Q: A phenylalanine sits among acidic neighbours on the strands of our target, the bacterial transcription elongation factor GreA. How does an 88-residue minibinder meet that site?

The target is: MSTDITWLTQEAYDRLEQELDERSGPRRSEITKRIEAAREEGDLKENGGYHAAKEEQGKNEARIRQLKQLLENSRVGAPEAEHDEVAPGKVVTVRFVDFGDEETFLLGSREEAAHASVEVYSPTSPLGQAVLGARIGDTVVYELANGKQVTVEIVAAQPYAG

The starting binder is: QSVYELIRRIANNFPNSEVGFRFLLHSTPVLVQDGEPLSRGQKERFRKKLRKIIKDDQDDDEADSEKAREDRRKVIELMRAQLKELSQ

A: Mostly through its second helix, which lies against that residue, GreA's Phe96, and nearby Asp101 and Leu144. All structures and binding effects here are computed, not measured. Each step is compared with the incumbent, the best design so far.

Q: Is D34E likely to make the binder stickier?

A: No, predicted binding is about the same. This binder loop position keeps its charge and has no steady target contact either way. Elsewhere, contacts with GreA's Leu144 and Arg110 lapse at no apparent cost. The start remains the incumbent.

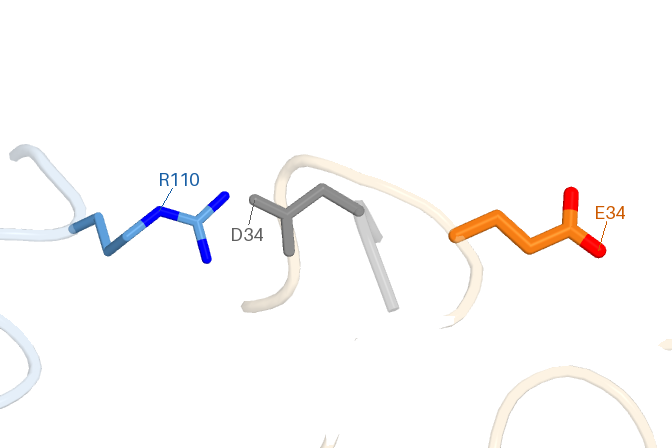
D34E with target Arg110, showing the old side chain in gray, the new in orange and the target in blue. In every panel, a dashed line is a polar contact in that particular model; a bond that most other predictions lack is treated as absent in the text.

Q: How would you characterise A11P+F21W+R45L?

A: Very unfavourable: predicted binding suffers greatly, so the set is dropped. The original residues touch GreA around Asn146, Phe99 and Val118 respectively, but the variant cannot be placed reliably. Proline may disrupt the first helix, though no single change can be blamed.

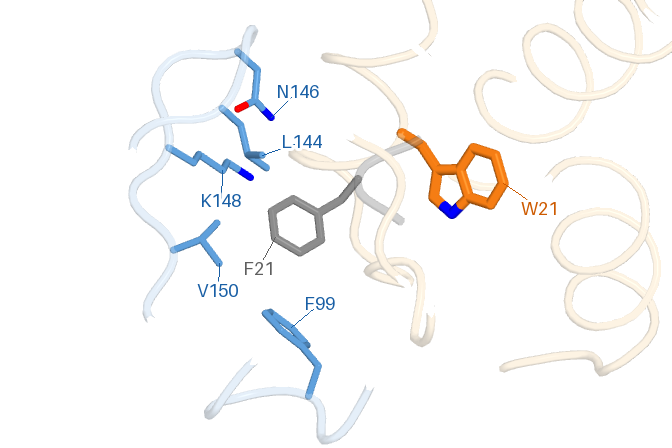
F21W laid onto the earlier pose, with target Phe99, Leu144, Lys148 and Val150.

Q: If we introduce F21L, should we expect improvement?

A: Yes, improvement is expected, and this becomes the incumbent. Binder Phe21 rests against GreA's Phe99, Leu144, Lys148 and Val150, whereas leucine only grazes Leu144, Asn146 and Lys148. Lighter contact does not itself explain a gain; perhaps the smaller hydrophobic side chain lets the helix settle more easily.

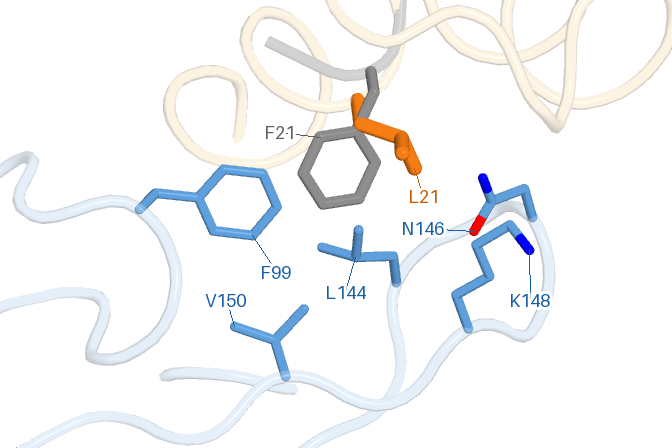
F21L with target Phe99, Leu144, Asn146, Lys148 and Val150.

Q: Would R45M make a stronger or weaker candidate?

A: Neither; it seems equivalent in the predictions and is not kept. On the binder's third helix, methionine lies against GreA's Val118 and Glu119 as arginine does, plausibly standing in for arginine's long hydrocarbon stem.

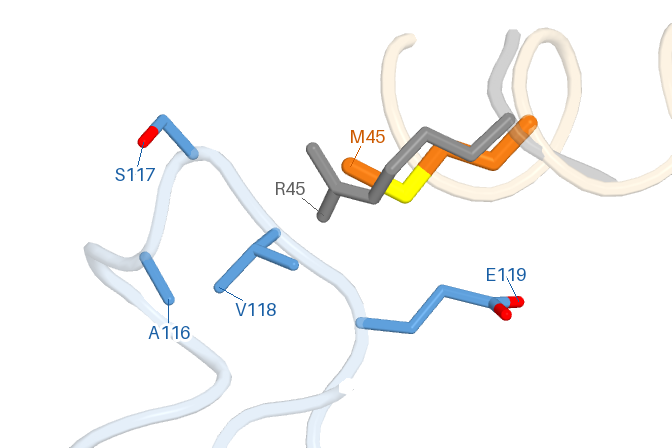
R45M with target Val118 and Glu119.

Q: Is E44K likely to tighten binding?

A: No, predicted binding is essentially unchanged, and the incumbent stays. Neither side chain at this third-helix position steadily touches GreA, which may be why reversing the charge matters little.

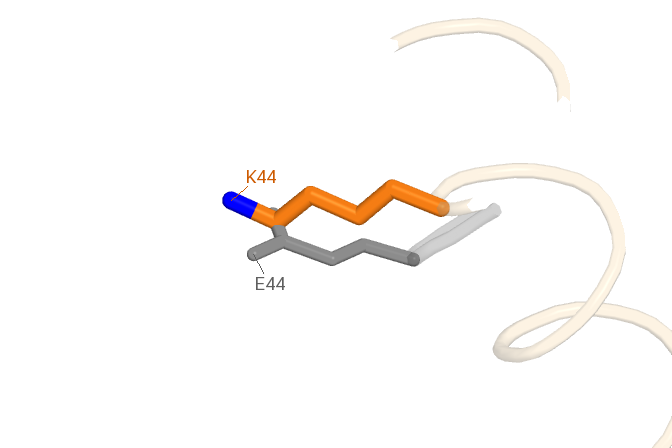
E44K, with no target residue close enough to draw.

Q: What is the effect of L25A+T28E?

A: Favourable: predicted binding improves, and both second-helix changes are kept. Binder Leu25 touches GreA's Phe96, Phe99, Leu144 and Val150; alanine retains only Phe96. Binder Thr28 just brushes target Tyr121, while glutamate lies against Leu144 and hydrogen-bonds to the Ala145 backbone. Binder Ala11 and Pro15 lose contacts with that target loop. Reduced crowding, the new hydrogen bond or both could account for the gain.

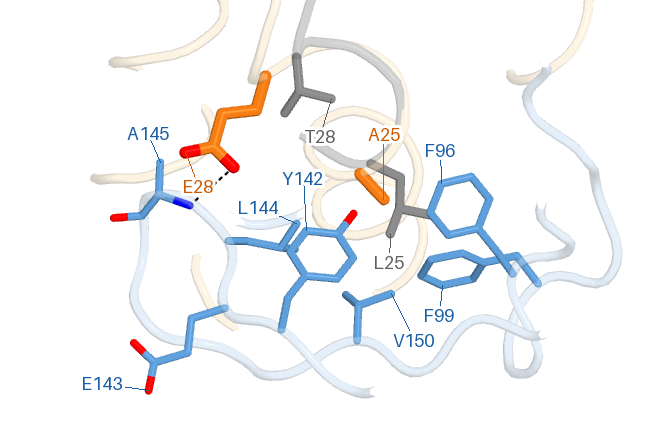
L25A+T28E with target Phe96, Phe99, Leu144, Ala145 and Val150.

Q: Should we expect P15Y to improve the binder?

A: No, expect a decline, so the incumbent stands. The binder's loop proline skims GreA's Asn146 and Lys148, and tyrosine skims only Lys148. Binder Ala25 gains contact with target Val150, but binder Asp56 comes near target Asp101, and those like charges may repel.

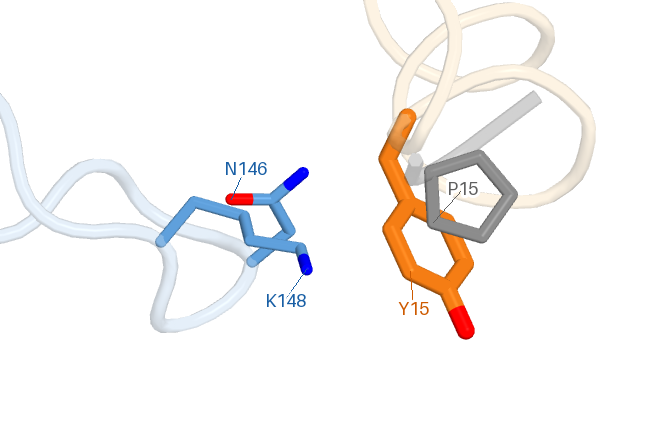
P15Y with target Asn146 and Lys148.

Q: Would the R45P variant be stronger or weaker?

A: Far weaker, by prediction, and it is discarded. In the incumbent, Arg45 lies against GreA's Val118 and forms a salt bridge with Glu119. With proline, no dependable bound arrangement emerges. Since methionine is tolerated earlier, helix disruption is a likelier cause than lost charge.

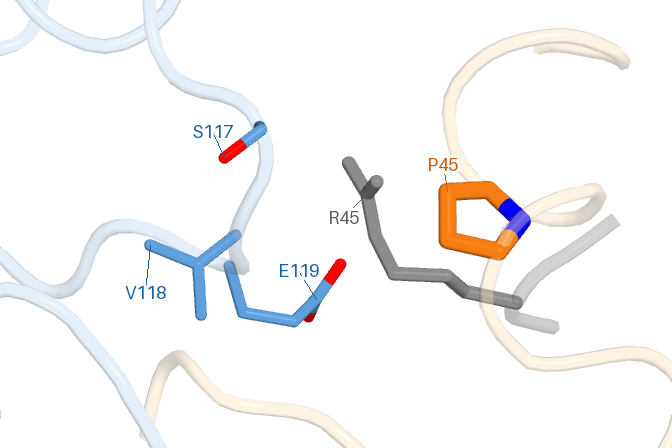
R45P laid onto the earlier pose, with target Ser117, Val118 and Glu119.

Q: Is E28F+R45W+K49M likely to make the binder stickier?

A: No, it is predicted to be less sticky and is set aside. Binder Phe28 touches GreA's Pro126, Tyr142, Leu144 and Ala145 but lacks glutamate's hydrogen bond. Binder Trp45 trades Val118 and Glu119 for contact and a hydrogen bond with target Glu103. Binder Met49 has no steady partner, where lysine bridges to Glu103 and Glu119. Losing salt bridges to this acidic patch may outweigh the new contacts, though the changes are not separated.

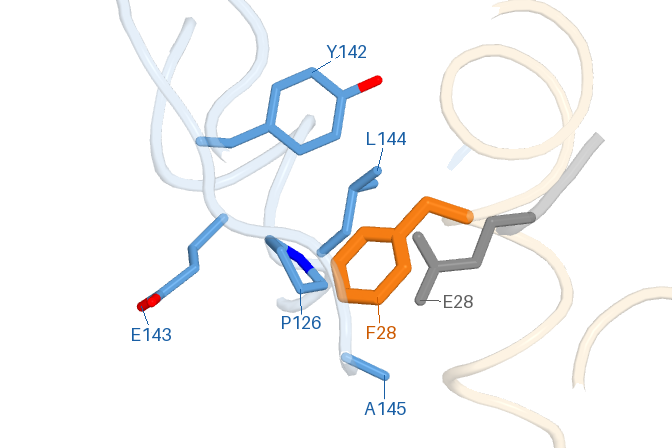
E28F with target Pro126, Tyr142, Leu144 and Ala145.

Q: How does R22D affect binding?

A: Very unfavourably: predicted binding falls sharply, so arginine stays. On the binder's second helix, Arg22 leans on GreA's Phe99 and forms a salt bridge with Asp101. The variant has no reliable placement, plausibly because a short acid would face another acid.

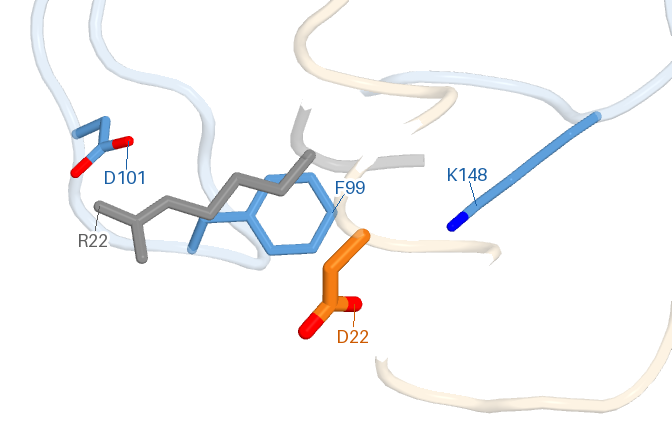
R22D with target Phe99, Asp101 and Lys148.

Q: If we introduce V32E, should the binder improve?

A: Yes, improvement is expected, and the change carries forward. Valine at this second-helix position has no steady target contact. The longer, polar glutamate hydrogen-bonds to GreA's Ser122 and touches Ser125, so it probably helps by extending the interface to a hydroxyl-rich loop. Binder Ala11 also gains a backbone hydrogen bond to target Asn146, and binder Leu24 meets Leu144.

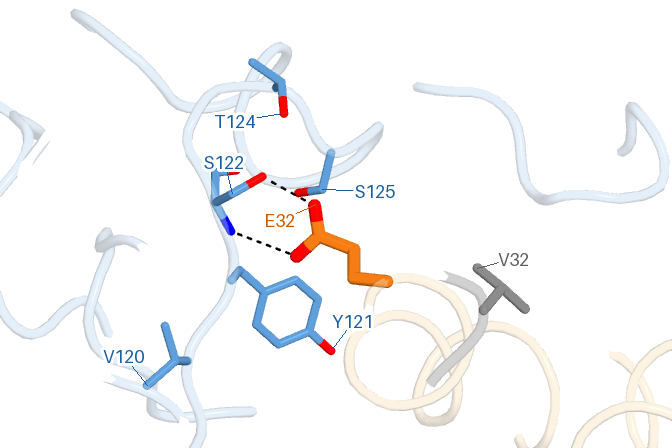
V32E, with the old binder laid onto the new pose, beside target Ser122 and Ser125.

Q: Would A63D give a stronger or weaker candidate?

A: Neither; its modelled binding seems equivalent, and it is not adopted. Both residues at this binder loop position lack steady contact with GreA.

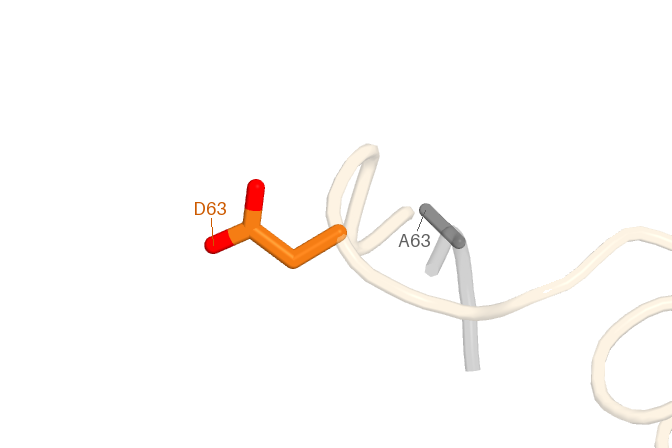
A63D, with the old binder laid onto the new pose and no target residue near enough to draw.

Q: Is L50I likely to strengthen the binder's grip?

A: Yes, a firmer grip is predicted, making this the incumbent. Neither side chain at this third-helix position steadily touches GreA, so the contacts do not explain the gain.

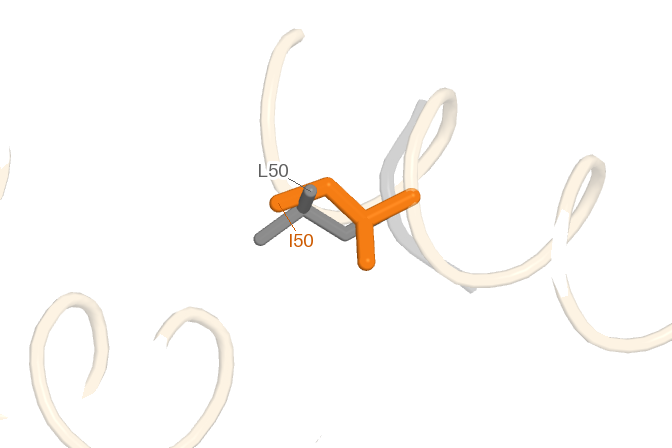
L50I, with no target residue within drawing distance.

Q: How would you characterise P15E+D34E+D57Y?

A: Favourable: predicted binding improves, and all three are retained. Binder Glu15 rests against GreA's Lys148, which proline only brushes, bringing opposite charges together. Binder position 34 still has no steady partner, while Tyr57, on the third helix, newly grazes target Phe99. D34E alone is neutral in an earlier background, which points toward the other two without isolating either.

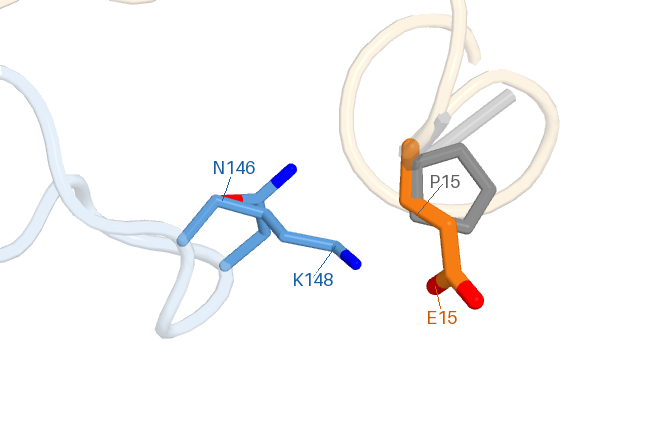
P15E with target Asn146 and Lys148.

Q: With L21E+A25I+E32I, should we expect improvement?

A: No, expect a steep decline; the incumbent holds. Binder Leu21 by now nestles against GreA's Phe99, Leu144 and Lys148, whereas glutamate hardly reaches Phe99 and Lys148. Binder Ile25 adds Phe99, Leu144 and Val150 to alanine's Phe96 contact. Binder Ile32 keeps target Ser125 but loses the Ser122 hydrogen bond, and other contacts with Asn146 and Lys148 vanish. Charge beside a hydrophobic patch, renewed bulk and the lost bond could each contribute.

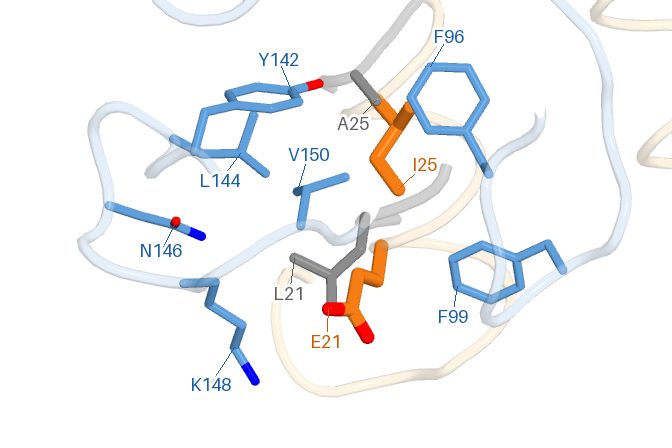
L21E+A25I with target Phe96, Phe99, Leu144, Lys148 and Val150.

Q: Which design ranks best overall?

A: The one carrying P15E+F21L+L25A+T28E+V32E+D34E+L50I+D57Y. It ranks far above the start in the predictions, with a confidently modelled interface.

Its sequence is: QSVYELIRRIANNFENSEVGLRFLAHSEPVLEQEGEPLSRGQKERFRKKIRKIIKDYQDDDEADSEKAREDRRKVIELMRAQLKELSQ

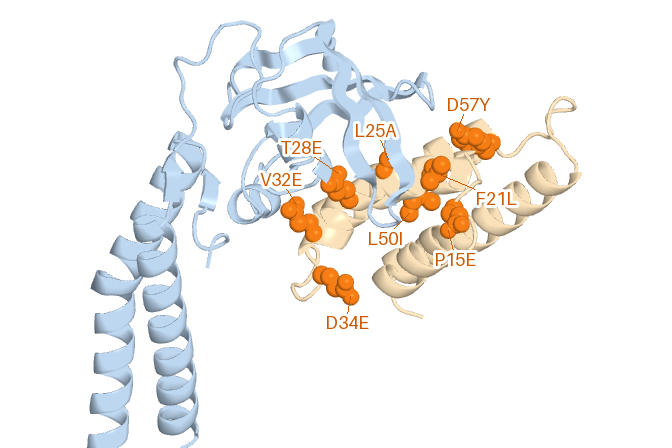
The final complex, with GreA in pale blue, the binder in pale orange and side chains that differ from the start as orange spheres.

Q: What does GreA want from a binder?

A: The predictions favour modest hydrophobic side chains along the second helix: Leu21 against target Phe99 and Leu144, Leu24 against Leu144, and Ala25 against Phe96. Beside these, they favour basic or polar partners for GreA's acids: binder Arg22 for Asp101, His26 for Asp101 and Glu103, and Lys49 for Glu103 and Glu119. Binder position 45 suits a long side chain, arginine or methionine, across Val118 and Glu119.

They also favour glutamates around the edges. Binder Glu32 bonds to target Ser122, Glu28 ends up bonded to the backbone of target Leu127, and Glu15 meets target Lys148. The support for Glu15, Ala25 and Glu28 comes only from combined changes.

The predictions argue against proline in the third helix, an acid facing Asp101 and tyrosine at binder position 15. Less certainly, they disfavour bulk or charge at position 21 and stripping the third helix of its salt bridges.